# Fitting a minibinder to a bacterial BRCT domain-containing protein

A protein surface that mixes oily and polar groups poses a chemical problem: a binder must shield the nonpolar side chains from water without leaving a charge or hydrogen-bonding group buried and unpartnered. The target here, a bacterial BRCT domain-containing protein, offered such a site, built mostly from helices. Every structure and binding effect described here was predicted by computation, not measured.

Target sequence: MLKDEYFVFTGTLTTMTRKQAQSIITGLKGHNQSSVTKKTTRLVTGYFPIDLIKGYYPSQKLLDAEESGQSGQQIKIMSEKEFIELIAQTFQLLSKGL

Starting binder, 77 residues: SNPEVEEILRDLVKAMYDEWAKEAEEAGSGMTEEEFAEDAKRLLYATGYRLAGEKMAERLYELAAEYAEEVKRERAQ

Co-folded model of the target and the binder:
């Protein structure tokens, strides 16, 4: 279960919508945030599509998470694959009780 | 089945179902209650299957169906 975990998403997920990912976190008793705060424990990074006019930008959320790490806060930066593995492991554990 | 696991799954289904219902209403989807319930059951099945396979998918589908009927009964009161 994700009771003490606080998630921020950045970039675009390829396996599901952000809203679907966030609803799974809520169902597992985790918490969703729109920006990095002192409570944030996990940053899930999706991809950033190329903008033909603006080009590629680093995510402000990723920059904020790195800045928080330098101040001593422990935020686990996660790929989409790592996020999917986390929630799959949780569901697989629950499945053993069926 | 483990009663603690079953309770967790019912809470999970309720949380996900209610969040999707809120989103559909805010988007002005125009779906009937029955159409939404069918979509929610299918989405929970797909989620369970992808993350933990057929056994979880089938259970989430059943719990979603139970919850959809509960919501229907509450609205009829």

Each step edited the incumbent, the best design so far, and was compared with it. Edited positions always belong to the binder.

## 1. Positions 12 and 60

The first step combined L to E at position 12 with L to I at position 60. In helix 1, L12 had rested against target G27, L28 and F91, while L60 in helix 3 had only grazed F91. The pair produced a large predicted loss and was dropped. No reliable bound arrangement emerged. A carboxylate on a nonpolar patch was a plausible cause, though this step could not separate the edits.

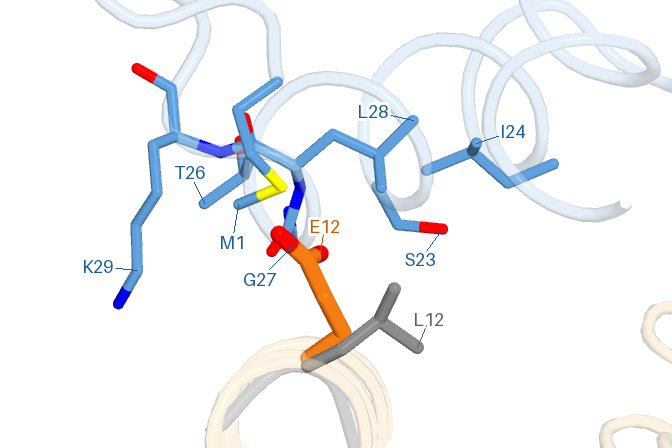
L to E at position 12, overlaid on the earlier design's pose near target G27 and L28, with the old side chain gray, the new one orange and target residues blue. Only one of the repeated predictions is pictured each time, with dashes for its possible hydrogen bonds; the description keeps to bonds found in a majority of the models.

## 2. Positions 16 and 51

M to K at position 16 came with L to E at position 51. M16 had lain against target S23 and I24. L51, in helix 2, had covered target I87, A88 and F91 and made a backbone hydrogen bond to Q92. The variant ranked far lower, and the model could not place it with confidence. Both edits put charges where nonpolar side chains had packed, so either could have been responsible.

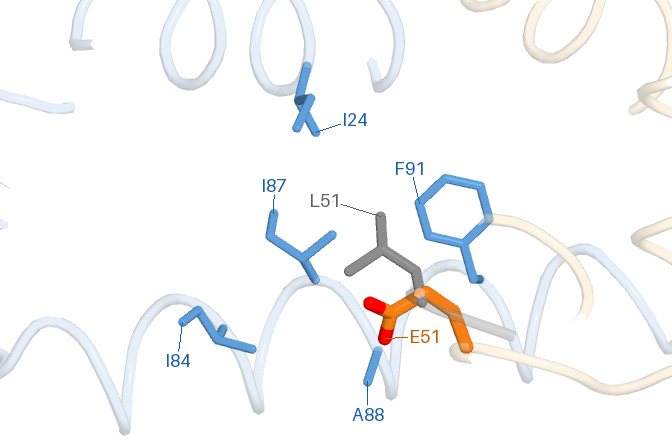
L to E at position 51, with target I87, A88 and F91.

## 3. Position 1

The edit was S to W at position 1, where the binder's terminal serine had touched target L98. It was computed to be strongly unfavorable. The tryptophan merely brushed target G97 and L98, so its large ring found little to cover, but the contacts did not explain the size of the loss.

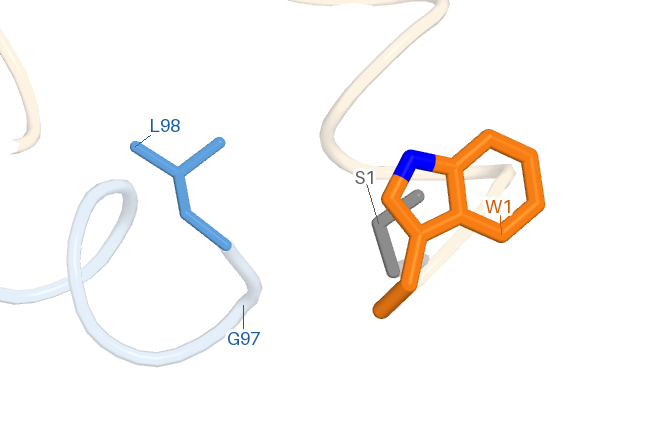
S to W at position 1, beside target G97 and L98.

## 4. Positions 12 and 52

This step paired L to H at position 12 with A to I at position 52. L12 had contacted target G27, L28 and F91, and A52, in the loop after helix 2, had sat against F91 and Q92. Together the edits were expected to hurt severely, and the pose became uncertain. A polar ring at 12 or added bulk at 52 might each have disturbed the fit around F91.

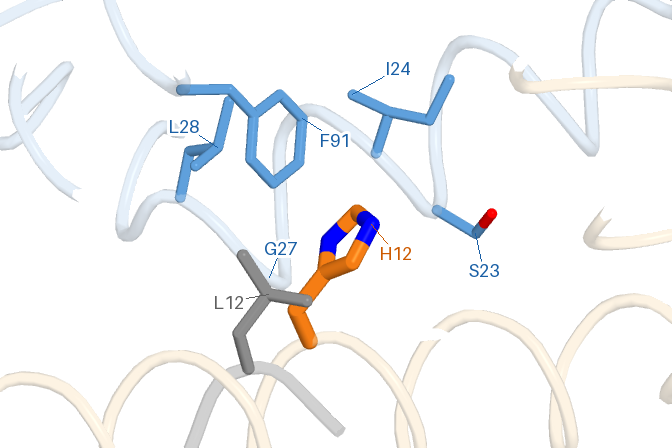
L to H at position 12, with target G27, L28 and F91.

## 5. Position 11

D to E at position 11 lengthened a helix 1 side chain that had formed a salt bridge with target K29. The ranking stayed about level, and the incumbent was retained. Glutamate made the same salt bridge, suggesting that the flexible lysine could accommodate either acid.

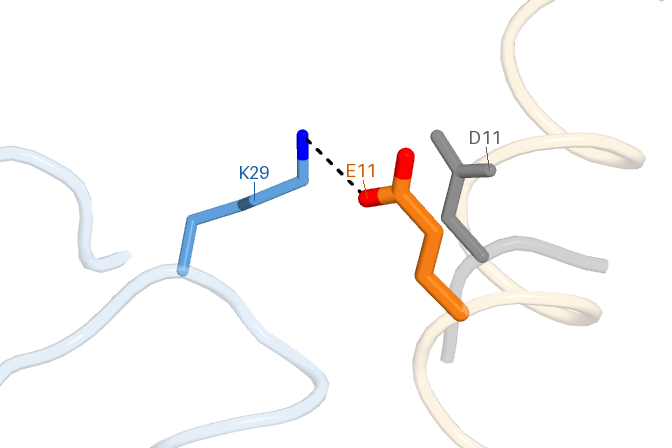
D to E at position 11, opposite target K29.

## 6. Positions 51 and 52

L to A at position 51 and A to L at position 52 exchanged neighboring side chains. L51 had packed against target I87, A88 and F91, and A52 against F91 and Q92. The exchange underperformed badly in silico and yielded no dependable complex. Composition was unchanged, so the placement of bulk apparently mattered.

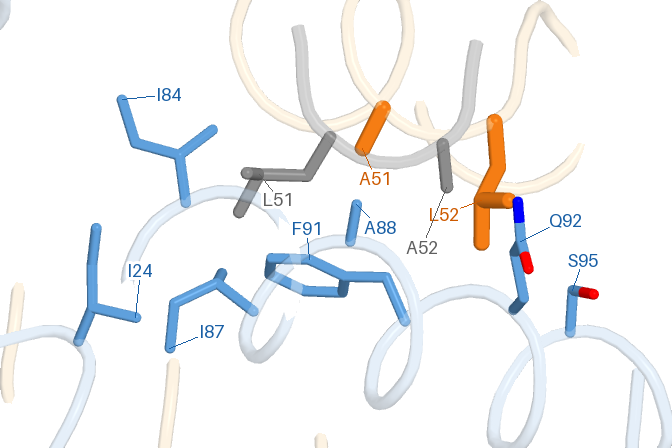
L to A at position 51 and A to L at position 52, near target I87, A88, F91 and Q92.

## 7. Position 60

Next came L to K at position 60, whose leucine had made only glancing contact with target F91. A large predicted loss followed, with no trustworthy pose. So marginal a contact hardly accounted for this. The leucine may have supported the binder's own helical packing, which a charged lysine could disrupt.

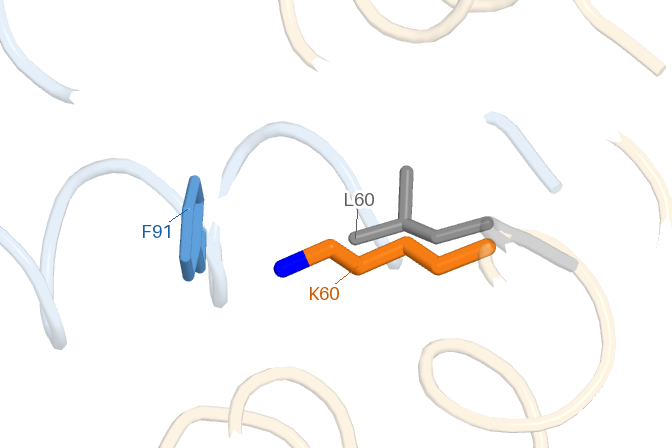
L to K at position 60, near target F91.

## 8. Position 15

A to P at position 15 altered a helix 1 residue that had leaned on target T26. The variant ranked higher and became the incumbent. Proline still touched T26, while packing was lost between binder E23 and target K19, and between binder R50 and target T15.

The contacts did not explain the gain. Proline lacks a backbone NH and usually strains a helix, so one possibility was that a small bend suited this surface.

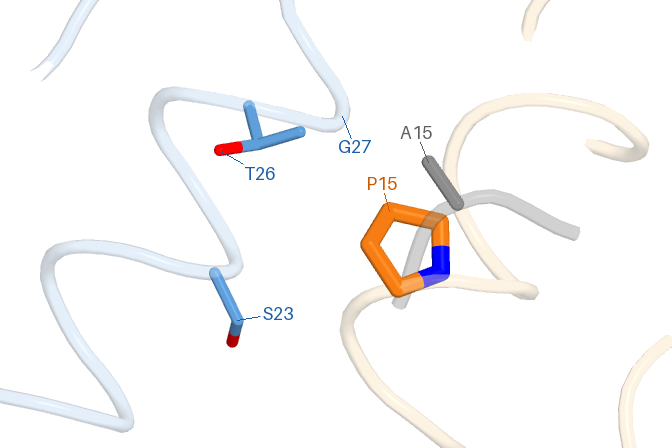
A to P at position 15, with target S23, T26 and G27.

## 9. Position 52

On the design carrying P15, the edit was A to V at position 52, where alanine had met target F91 and Q92. This was expected to hurt considerably. Valine kept the same partners, but its branched side chain may have crowded them or strained the loop. That reading also fitted the earlier pairs containing isoleucine or leucine here.

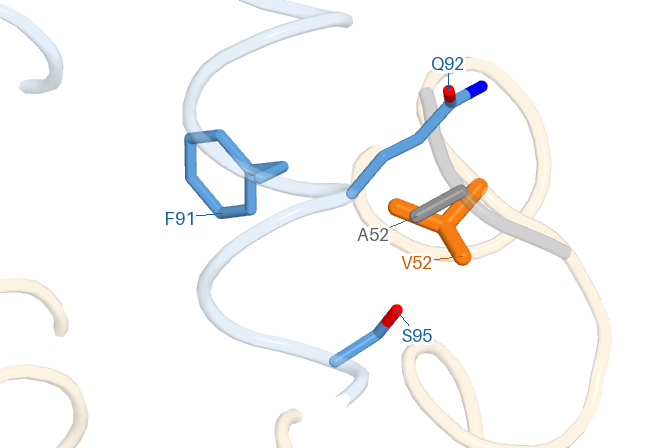
A to V at position 52, with target F91, Q92 and S95.

## 10. Positions 19 and 51

E to D at position 19 accompanied L to S at position 51. Binder E19, in helix 1, had packed against target K19 and S23, and L51 against I87, A88 and F91. The combination was computed to be highly unfavorable.

Aspartate stayed on K19 and hydrogen-bonded to S23. Serine retained only F91, and the backbone bond to Q92 disappeared. Elsewhere, binder L12 reached target I24 and binder V5 left target G97. Uncovering the nonpolar patch at 51 was a likely cost, though neither edit was tested alone.

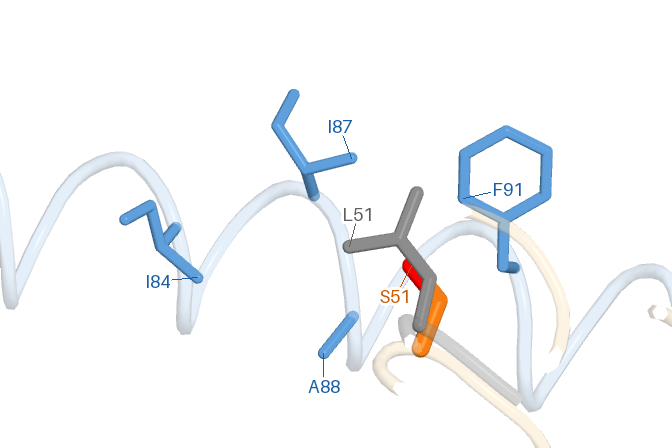
L to S at position 51, with target I87, A88 and F91.

## 11. Positions 23 and 51

The edits were E to Y at position 23 and L to V at position 51. In this incumbent, E23 in helix 1 had hydrogen-bonded to target T17 and Q20, while L51 had spanned I87, A88 and F91. The result ranked far below the incumbent.

Tyrosine lost those hydrogen bonds and only skimmed target K19. Valine kept A88, F91 and the backbone bond to Q92 but fell short of I87, and binder P15 came away from target T26. Polar and nonpolar losses could both have contributed.

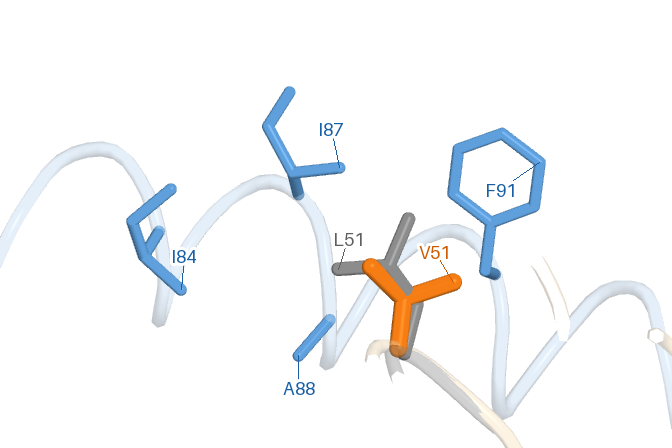
L to V at position 51, with target I87, A88 and F91.

## 12. Position 12

L to E at position 12 was now made alone, replacing the leucine that had lain on target G27, L28 and F91. The predicted loss was large, and again no credible pose was found. This edit was therefore sufficient by itself, probably because the patch offered nothing to repay stripping water from a carboxylate.

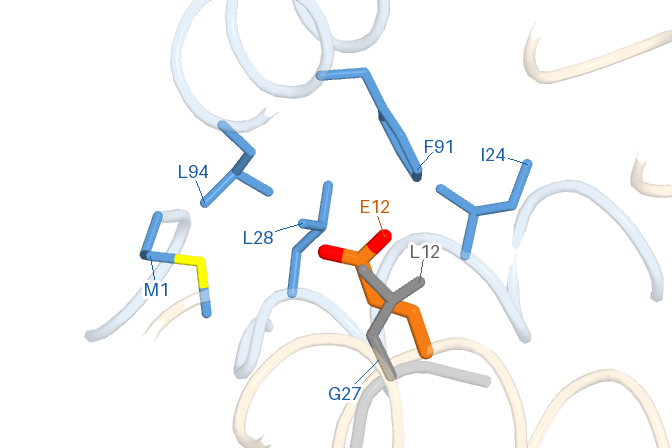
L to E at position 12, superimposed on the earlier design's pose beside target G27, L28 and F91.

## 13. Positions 19 and 59

E to M at position 19 was joined by R to Y at position 59. E19 had contacted target K19 and S23, and R59, in helix 3, had rested on target L98. The variant underperformed in silico and was set aside. Both new residues kept their predecessors' partners, so the contacts left the decline unexplained.

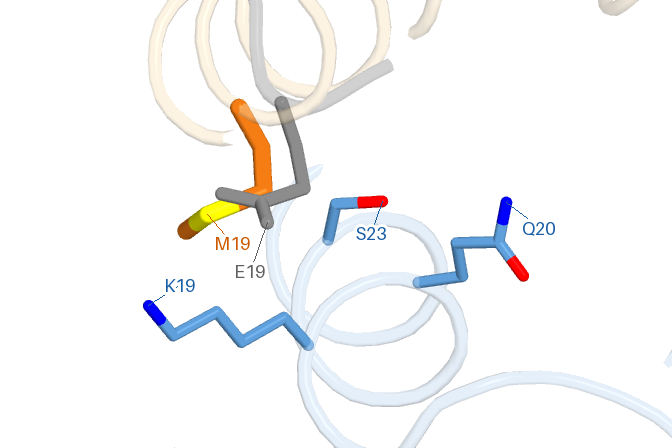
E to M at position 19, with target K19, Q20 and S23.

## 14. Positions 19 and 56

This step made E to V at position 19 and M to F at position 56. E19 had touched target K19 and S23, while M56, in helix 3, had extended over F91, L94, S95 and L98. The pair gave a predicted gain, and both edits joined P15 in the new incumbent.

Valine added target Q20 to its neighbors, and phenylalanine held F91, L94 and S95 but gave up L98. Binder D11, P15 and E23 gained packing with target K29, S23 and T17, respectively, while binder L51 lost I87. A compact valine may have let helix 1 settle closer, or the rigid ring may have fitted well beside F91. Neither edit could be credited alone.

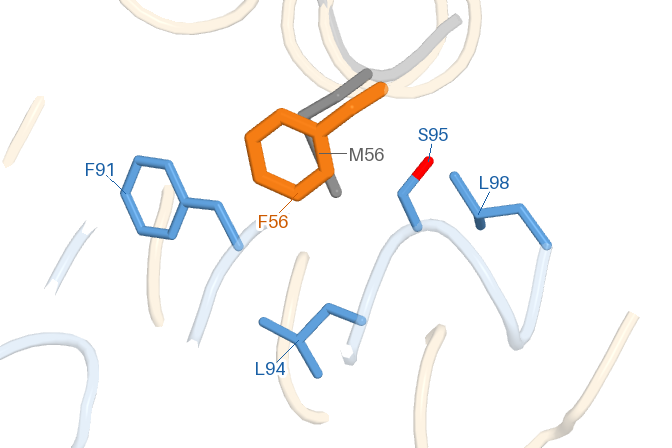
M to F at position 56, with target F91, L94, S95 and L98.

## 15. Positions 8 and 55

I to N at position 8 went with K to Y at position 55. I8, in helix 1, had packed against target M1 and L94. K55, in helix 3, had lain along target L98 and hydrogen-bonded to its backbone. The variant ranked lower and was not kept.

Asparagine retained only M1, and tyrosine touched L98 without the hydrogen bond. Binder V5 gained target L98, while binder N2 lost its packing on G97. The missing nonpolar contact or the missing bond could have explained the drop.

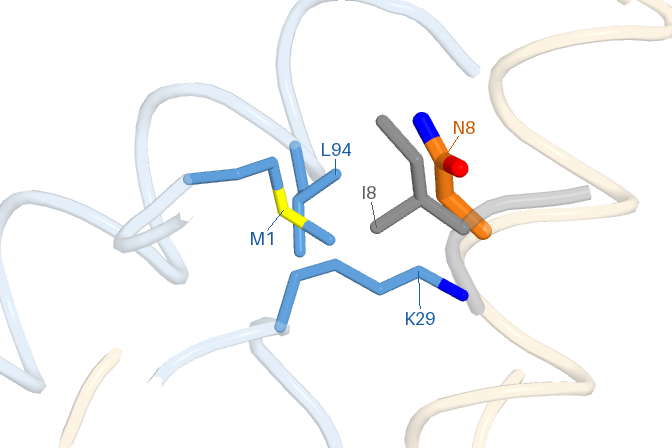
I to N at position 8, with target M1, K29 and L94.

## 16. Position 9

The edit was L to Y at position 9, in helix 1, where leucine had nestled against target L94 and L98. It was computed to be unfavorable. Tyrosine kept both contacts and added hydrogen bonds to the backbone of target L94 and S95. However, binder S1 left L98, and binder N2 lost both its packing and its backbone hydrogen bond with G97. The larger ring seemed to have made its bonds at the expense of the binder's N terminus.

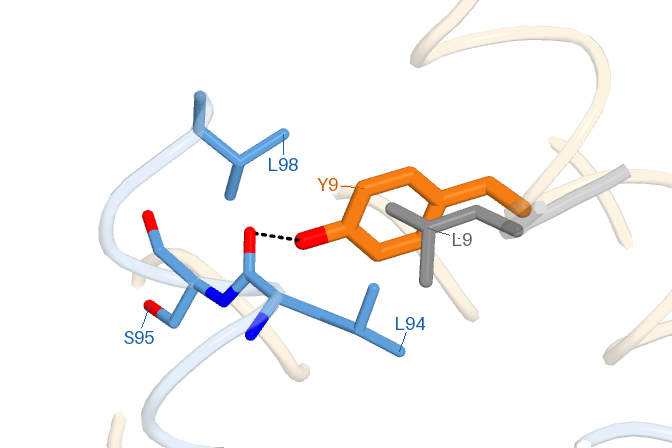
L to Y at position 9, with target L94, S95 and L98.

## 17. Positions 20 and 56

W to Y at position 20 was combined with F to H at position 56. W20, in helix 1, had covered target Q20 and I24, and F56 had contacted F91, L94 and S95. These edits were expected to hurt greatly, and no well-defined complex was obtained. Each substituted a smaller, more polar ring, so either might have weakened the nonpolar packing.

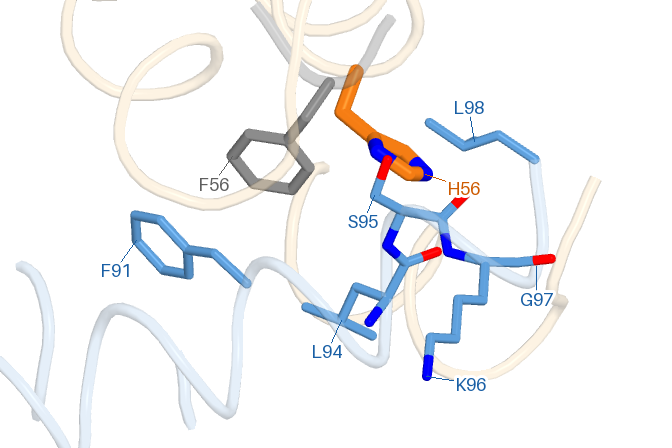
F to H at position 56, placed on the earlier design's pose near target F91, L94 and S95.

## The resulting design

The best design was the incumbent from step 14, carrying A to P at position 15, E to V at position 19 and M to F at position 56. It ranked far higher than the start, and its interface was predicted with confidence.

Final binder: SNPEVEEILRDLVKPMYDVWAKEAEEAGSGMTEEEFAEDAKRLLYATGYRLAGEKFAERLYELAAEYAEEVKRERAQ

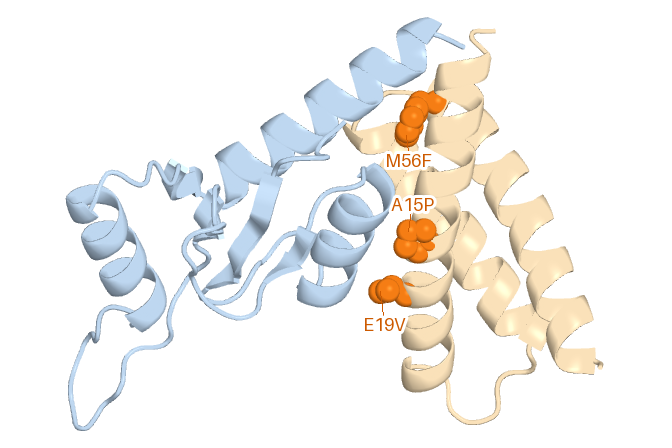
The whole final complex, with the target pale blue, the binder pale orange and side chains that differ from the start as orange spheres.

## What this target wants from a binder

The predictions favored a nonpolar center around target F91, supplied by binder L12, L51, A52 and F56. Single edits argued against an acid at 12 and against enlarging 52, even to valine. Every replacement of L51 accompanied a large predicted loss, although always with a second edit. Binder I8 and L9 extended the nonpolar cover to target L94, and M16 and W20 covered target I24.

Proline was favored over alanine at 15, while V19 and F56 were supported only as a pair. At the polar margins, either acid at 11 paired with target K29. The best model also kept hydrogen bonds from binder E23 to target T17 and Q20, and from binder N2 and K55 to the target backbone at G97 and L98, respectively.

The predictions disfavored extra bulk at 1 and 9, and lysine at 60 despite that position's marginal contact. Overall, they favored closely sized nonpolar side chains in the center, with polar partners at the edges.